Nanobody variants against a BON domain protein

The surface this nanobody covers, on a BON domain protein from Pirellulaceae, combines a helical face with the edge of a beta strand. The helices present a leucine and small serines among positively charged side chains, while the strand offers backbone hydrogen bonds to the nanobody's CDR3 loop.

Target sequence: MALGNRIPDKTLLKNVQSRLSKKCSSSPKVSGDVRSGEVTLNGTIKNEVERKQILRAVSSVEGISRVIDRIKVEVRPKTA

Starting nanobody: QWQLVESGGGLVQAGGSLRLSCTASGRVSNVYAVGWYRQTAGNEREWVAFIWKDGDTDYADSVKGRFTISRDNAKNTVYLQMNSLKPEDTAVYYCARYLKADDSWRLEIYWGQGTPVTVSS

The predicted pose of the binder on its target:
């Protein structure tokens, strides 16, 4: 039986990319990729507040069942 | 094994209040966050409020000062207290629970079935 609410990965990817650009413009170094309804988040952020913002926004995209969070915090210059 | 049960929606006049509940029945471990989203017909689902494992809370600008998210860990329940309701708050409200599958970076998202809230003017 075909699942009528299954959304193709290509459509999910477009929606994830749109969501990131519209709702997470303060985190321009983060990208999402989609495979089998799972979004993988890659890139860098400045602080953990950005991670929460990204997770909230991306999770609103219908059809995503899992988030794989591979985001890293930017390395700050060492102190002298 | 556990189940997610939402309740507390309904019809209310503007200015009124409702409290939504999202209860996990059974053993639930590794809860990373619980969030409330809402959706109106023909529109994208939008986050409303989150409570994170560390107790931090976040609210959408449109509900700040009117909605409060809280939890009762003994009952495995998260509440959304909605005060000063406006017609614009009319939507189907969904609870989302975020579980870490292990100590890794993977989060599984479990959605409730949705509870309708109608705010009449």
């Amino acid at each position: 039986m075909a699942l009528g609410n299954r959304i193709p990965d290509k459509t999910l990817l477009k929606n994830v990319q749109s969501r990131l650009s519209k709702k997470c413009s303060s985190s321009p170094k983060v990208s999402g990729d989609v495979r089998s309804g799972e979004v993988t988040l890659n890139g860098t952020i400045k602080n953990e507040v950005e991670r929460k913002q990204i997770l909230r926004a991306v999770s609103s995209v219908e059809g995503i069942s899992r988030v794989i969070d591979r985001i890293k915090v930017e390395v700050r210059p060492k102190t002298a | 094994q556990w189940q997610l049960v939402e309740s507390g929606g309904g019809l209310v006049q503007a200015g009124g209040s409702l409290r939504l509940s999202c209860t996990a029945s059974g053993r639930v471990s590794n809860v990373y966050a619980v969030g409330w989203y809402r959706q109106t017909a023909g529109n994208e689902r939008e986050w409303v409020a989150f409570i994170w494992k560390d107790g931090d809370t976040d609210y959408a600008d449109s509900v700040k000062g009117r909605f409060t998210i809280s939890r009762d860990n003994a009952k495995n329940t998260v509440y959304l207290q909605m005060n000063s309701l406006k017609p614009e708050d009319t939507a189907v409200y969904y609870c989302a629970r975020y579980l870490k599958a292990d100590d890794s970076w993977r989060l599984e998202i479990y959605w409730g079935q949705g509870t309708p809230v109608t705010v009449s003017s």

All structures and binding effects here are computed, and it would take experiments to confirm them. Residues are numbered sequentially along each chain, not by an antibody scheme. Every mutation is in the binder, and each design is compared with the template, meaning the best design so far.

1. Binder Trp105 shares a backbone hydrogen bond with target Asp69, and binder Glu108 forms a salt bridge with target Arg66. Is predicted binding up, down or flat after W105F and E108Q? Up, and this design becomes the template. Phe105 keeps the backbone bond, while Gln108 hydrogen-bonds to Arg66 and the backbone of target Ser65. These bonds may compensate for the salt bridge, but neither mutation can be credited alone.

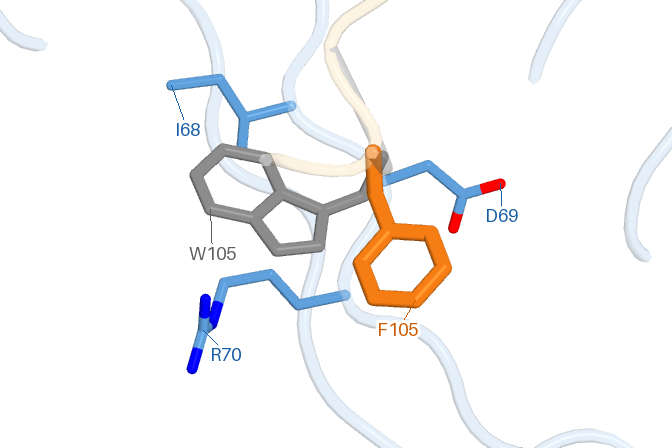
W105F beside target Ile68, Asp69 and Arg70, with the old side chain gray, the new one orange and target residues blue. Throughout, dashed lines are the polar contacts of just the one model drawn; the discussion ignores those that don't recur across predictions.

2. Binder Phe50 rests against target Arg56, and binder Arg106 lies near the like charge of target Arg66. Is the variant with F50Q and R106Y expected to keep, gain or lose binding? It is likely to lose a great deal, so the template stays. The variant has no reliable modelled position on the target. Losing the ring against Arg56 may matter, though either mutation could be responsible.

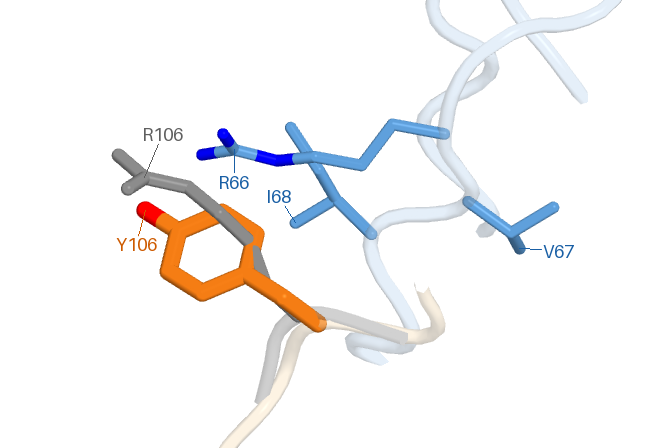
R106Y with target Arg66, Val67 and Ile68.

3. D58Y replaces a CDR2 aspartate that forms a salt bridge with target Arg56. Is it true that this would impair recognition? True, predicted recognition suffers badly, and Asp58 stays. Tyr58 lies against target Lys52 and Arg56, but a neutral ring is apparently a poor substitute for a negative charge beside these basic residues.

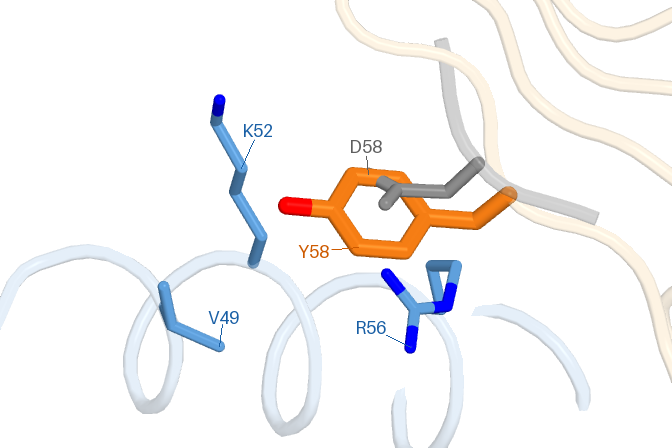
D58Y near target Val49, Lys52 and Arg56.

4. Suppose Y32K replaced the CDR1 tyrosine that leans on target Leu55. Would the nanobody become a poorer binder? Yes, a poorer one by prediction, and the mutation is dropped. Lys32 finds no lasting partner on the target. It probably leaves the leucine less covered while bringing positive charge toward an already basic helix.

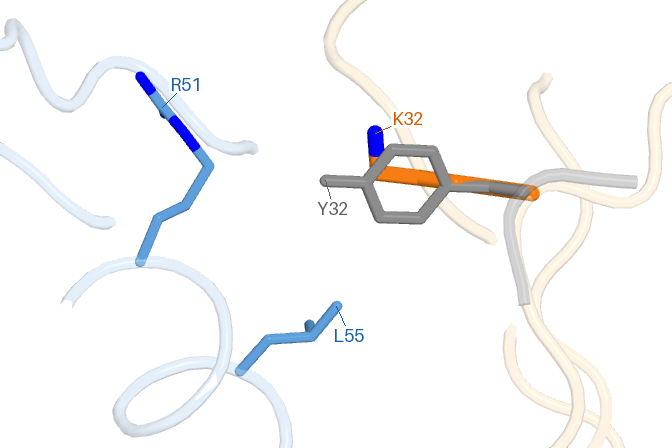
Y32K alongside target Arg51 and Leu55.

5. Binder Phe50 touches target Arg56, and binder Phe105 bonds to target Asp69 through the backbone. What do F50M and F105Y do to affinity? They raise predicted affinity, and both enter the template. Met50 still touches Arg56, while Tyr105 keeps its backbone bond and adds contact with target Arg70. Binder Trp111 also gains a hydrogen bond to the backbone of target Ile64, although binder Tyr37 loses one to Arg56. A closer fit along the strand may explain the gain, which belongs to the pair.

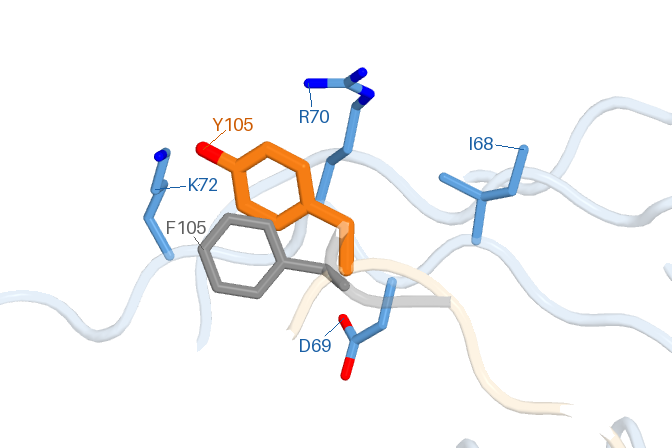
F105Y with target Ile68, Asp69, Arg70 and Lys72.

6. Binder Tyr98, in CDR3, lies against target Leu55 and Ser59 and hydrogen-bonds to the serine. Does binding go up, go down or stay flat after Y98F? Down, as computed, so Tyr98 stays. Phe98 still touches Ser59 but loses the hydrogen bond and the Leu55 contact. Since only a hydroxyl is removed, that group probably both bonds to the helix and positions the ring.

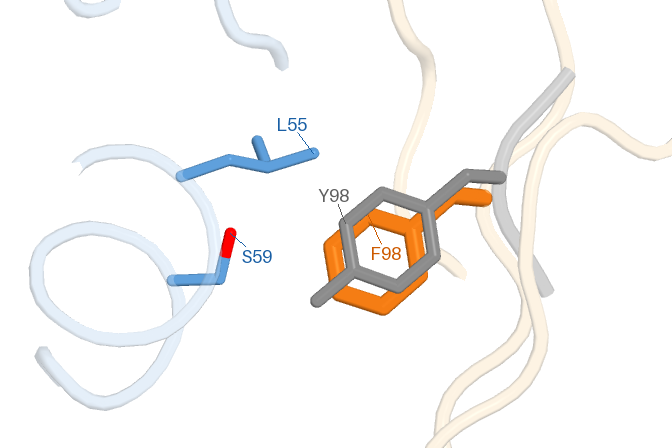
Y98F beside target Leu55 and Ser59.

7. Binder Tyr105 contacts target Asp69 and Arg70, while binder Gln108 contacts target Ser65 and Arg66. Should we expect Y105G with Q108E to keep, gain or lose binding? The design is likely to keep it, and the template is unchanged. Gly105 preserves the backbone bond to Asp69, and Glu108 only grazes Ser65. Unless their effects cancel, neither of the replaced side chains seems essential.

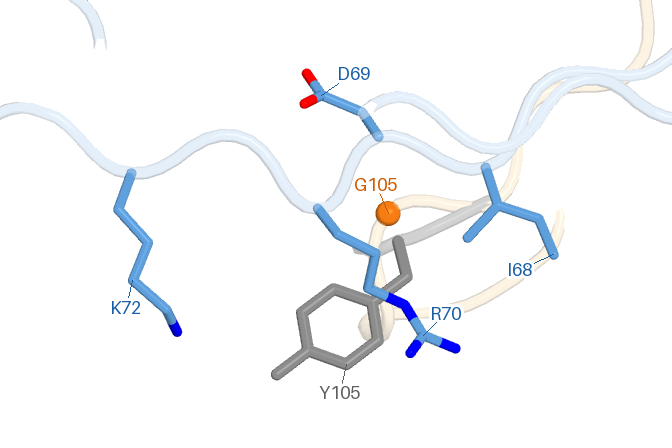
Y105G near target Ile68, Asp69, Arg70 and Lys72.

8. In this template, binder Arg106 only brushes target Glu38, Val67 and Ile68. Is it true that R106N would impair recognition? True, and the predicted loss is large, so Arg106 remains. Asn106 makes similarly faint contact with target Arg66, Val67 and Ile68, and binder Trp111 loses its bond to target Ile64. These contacts hardly explain so large a drop, though lost attraction to the acidic Glu38 may contribute.

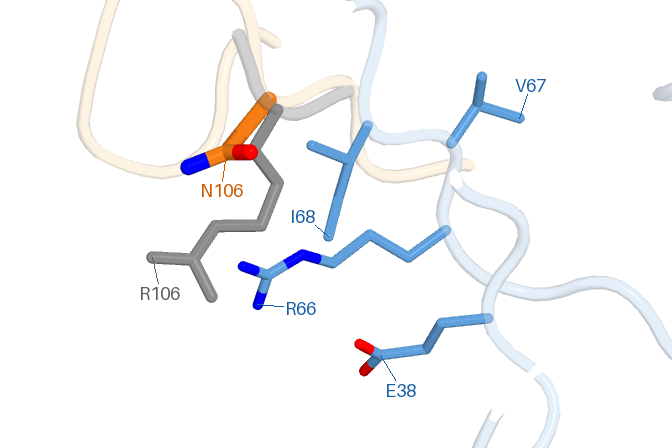
R106N with target Glu38, Arg66, Val67 and Ile68.

9. Suppose W52Q replaced the CDR2 tryptophan that lies across target Lys52 and Leu55. Would this make a poorer binder? Yes, a far poorer one is predicted, and Trp52 is retained. No dependable model of the complex emerges. The broad indole ring probably covers the leucine and the lysine's hydrocarbon stem in a way that a smaller, polar glutamine cannot.

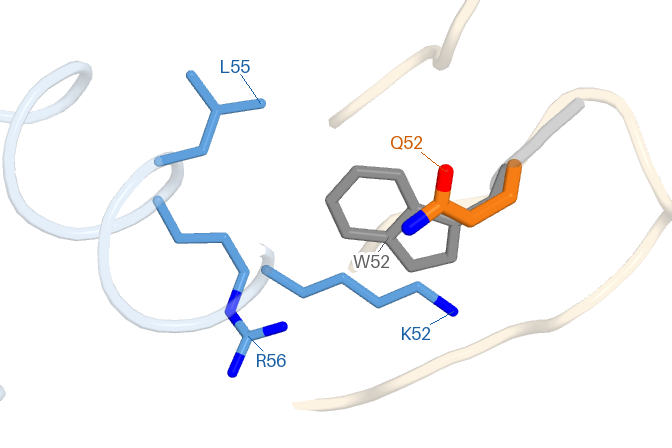
W52Q laid onto the template's pose, with target Lys52, Leu55 and Arg56.

10. Binder Leu107 touches target Leu55 with its side chain and bonds to target Val67 through its backbone. What does L107I do to affinity? It raises computed affinity, and Ile107 joins the template. Both contacts persist, so they do not explain the gain. Isoleucine branches closer to the backbone and favors extended strands, which may suit this position between the target's helix and strand.

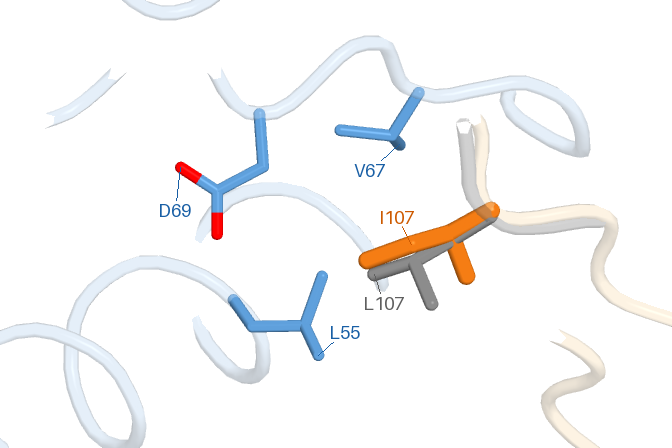
L107I among target Leu55, Val67 and Asp69.

11. Binder Ile107 now holds those contacts with target Leu55 and Val67. Up, down or flat: where does predicted binding go after I107R? Far down, and the template stands. The variant cannot be placed on the target with confidence. A long, charged side chain is probably hard to accommodate against the nonpolar leucine.

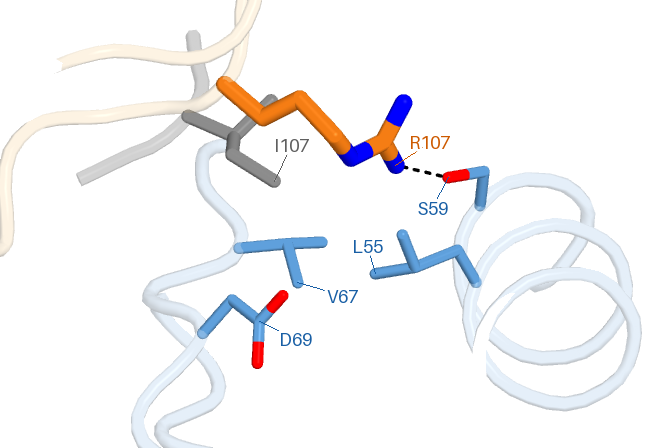
I107R with target Leu55, Ser59, Val67 and Asp69.

12. Binder Tyr98 engages target Leu55 and Ser59, and binder Gln108 bonds to the backbone of target Ser65. Is a design with Y98N and Q108D expected to keep, gain or lose binding? It is likely to lose binding, and neither mutation is kept. Asp108 forms a salt bridge with target Arg66, but Asn98 scarcely reaches Ser59, and binder Arg106 loses the salt bridge it makes with target Glu38 in this template. The missing tyrosine is a plausible cause, given Y98F, but is not isolated here.

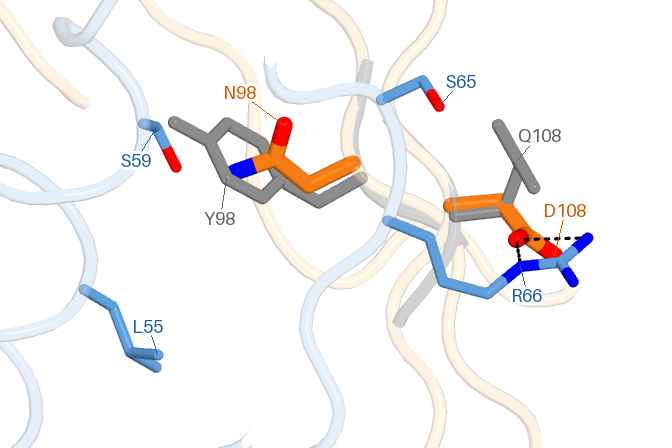
Y98N and Q108D beside target Leu55, Ser59, Ser65 and Arg66.

13. Binder Tyr105 rests on target Asp69 and Arg70, and binder Gln108 bonds to target Ser65. Is it true that Y105H with Q108I would impair recognition? Not true; predicted recognition stays steady, and the template is retained. His105 keeps the tyrosine's contacts and adds a hydrogen bond to the Asp69 backbone, while Ile108 only skims Ser65. Both positions again appear tolerant.

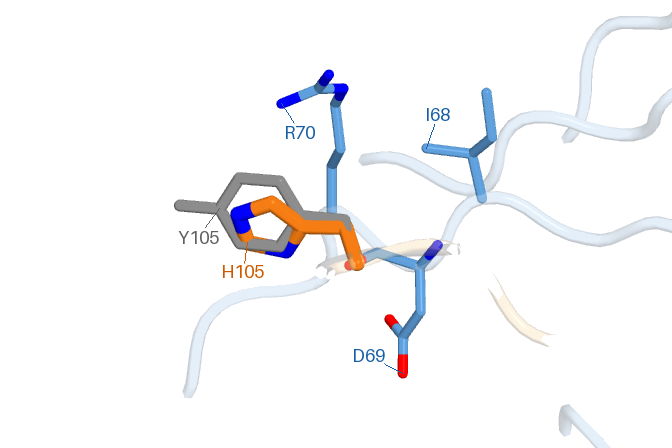
Y105H alongside target Ile68, Asp69 and Arg70.

14. Binder Trp52 covers target Lys52 and Leu55, and binder Ile107 meets target Leu55 and Val67. With W52E and I107L present, would the nanobody bind more poorly? Yes, much more poorly by prediction, so both are discarded. Leu107 keeps the same partners and Glu52 still touches Lys52, but binder positions 52 and 32 both lose contact with Leu55. Undoing L107I presumably costs something, and losing the tryptophan probably adds to it, even with a charge that complements the lysine.

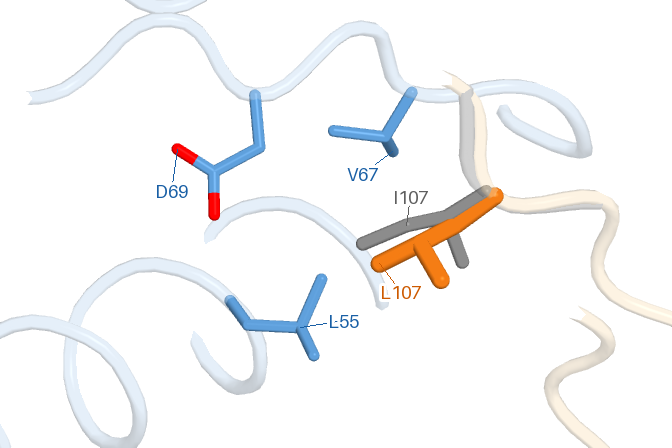
I107L near target Leu55, Val67 and Asp69.

15. Binder Tyr98 and Ile107 both touch target Leu55, and the tyrosine also bonds to target Ser59. What do Y98H and I107W do to affinity? They lower modelled affinity sharply, and neither is carried forward. Trp107 keeps the backbone bond and spreads over target Leu55, Val67 and Asp69, but His98 hardly meets Ser59, and binder Trp111 loses its hold on target Ser59 and Ile64. The bulky ring may displace its neighbors, although losing Tyr98 could account for much of the drop.

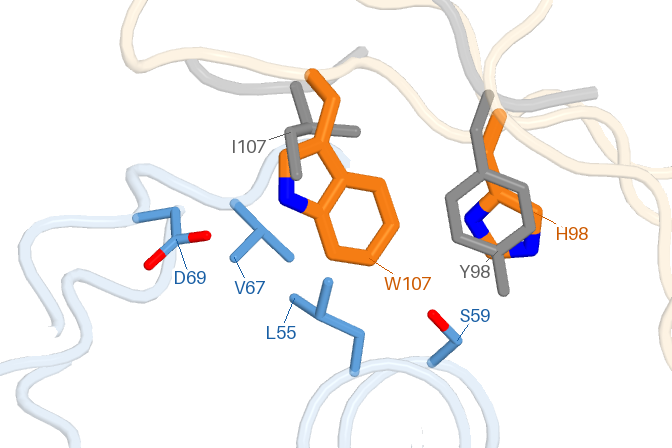
I107W and Y98H with target Leu55, Ser59, Val67 and Asp69.

16. Binder Arg106 pairs with the opposite charge of target Glu38, and binder Ile107 sits against target Leu55. Is binding up, down or flat after R106G and I107E? Far down in the prediction, leaving the template as it is. The modelled arrangement is too uncertain to assign contacts. Removing the salt bridge, loosening the backbone with glycine and placing a charge against leucine could each contribute.

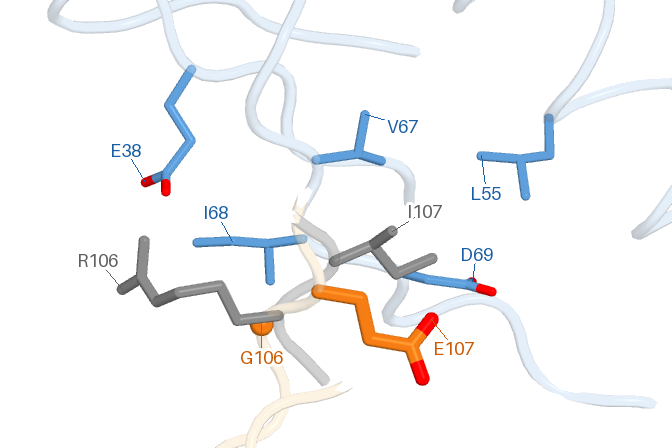
I107E and R106G laid onto the template's pose, with target Glu38, Leu55, Val67, Ile68 and Asp69.

17. Binder Ile109 nestles against target Ser65 and shares a backbone hydrogen bond with it. Would the I109R variant be expected to keep, gain or lose binding? It is likely to lose heavily, and Ile109 stays. No trustworthy bound structure results. Arginine could in principle make the same backbone bond, so its length or charge is the likelier problem.

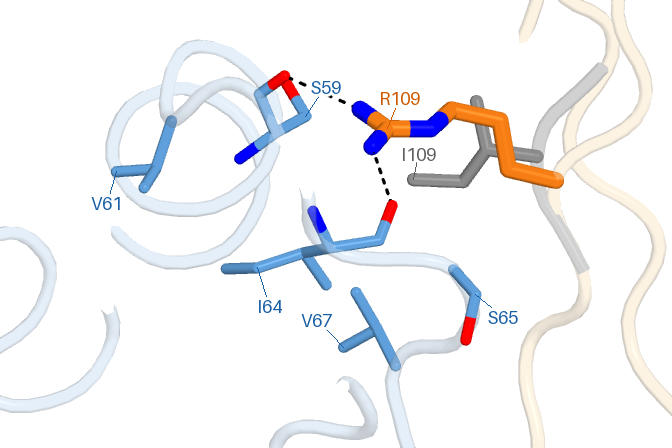
I109R among target Ser59, Val61, Ile64, Ser65 and Val67.

18. Binder Asp56, in CDR2, forms a salt bridge with target Lys52. Is it true that D56E would impair recognition? Not true; computed recognition is about the same, and the template keeps Asp56. Glu56 makes the same salt bridge, suggesting that the flexible lysine can meet an acid of either length.

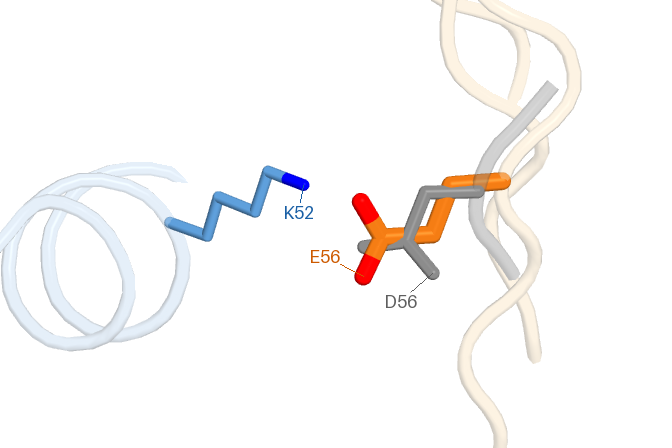
D56E beside target Lys52.

The best design overall is design 10, which differs from the start by F50M, W105Y, L107I and E108Q. Its predicted binding is far better than that of the starting nanobody, and its interface is modelled with confidence.

Final sequence: QWQLVESGGGLVQAGGSLRLSCTASGRVSNVYAVGWYRQTAGNEREWVAMIWKDGDTDYADSVKGRFTISRDNAKNTVYLQMNSLKPEDTAVYYCARYLKADDSYRIQIYWGQGTPVTVSS

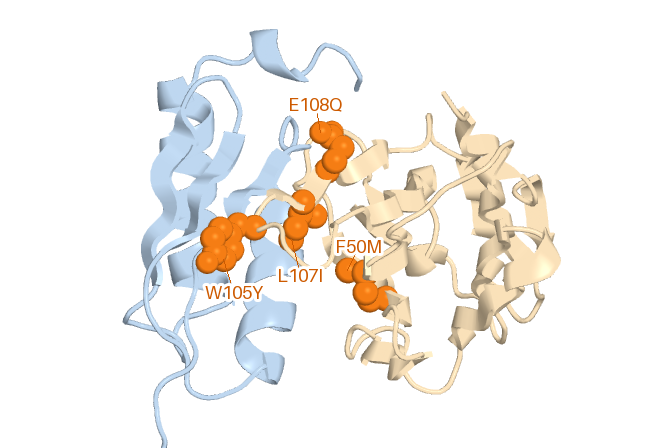
The whole final complex, with the target pale blue, the binder pale orange and side chains that differ from the start as orange spheres.

The predictions favor a binder that surrounds target Leu55 with aromatic and nonpolar side chains: Tyr32, Trp52, Tyr98 and Ile107. Tyrosine at 98 also supplies a hydroxyl for target Ser59, and isoleucine does better than leucine at 107. Beside this cluster, binder acids meet the basic helix, with Asp58 facing target Arg56 and either aspartate or glutamate at 56 facing target Lys52. Binder position 50 accepts methionine or phenylalanine against target Arg56.

Along the target's strand, the favored designs pair the backbone of binder positions 105, 107 and 109 with target Asp69, Val67 and Ser65. They keep arginine at 106, near target Glu38, and isoleucine at 109, while positions 105 and 108 accept varied side chains. The predictions argue against placing positive charge at binder positions 32, 107 or 109, trading the rings at 52 or 98 for smaller polar groups, or giving up the charges of Asp58 and Arg106.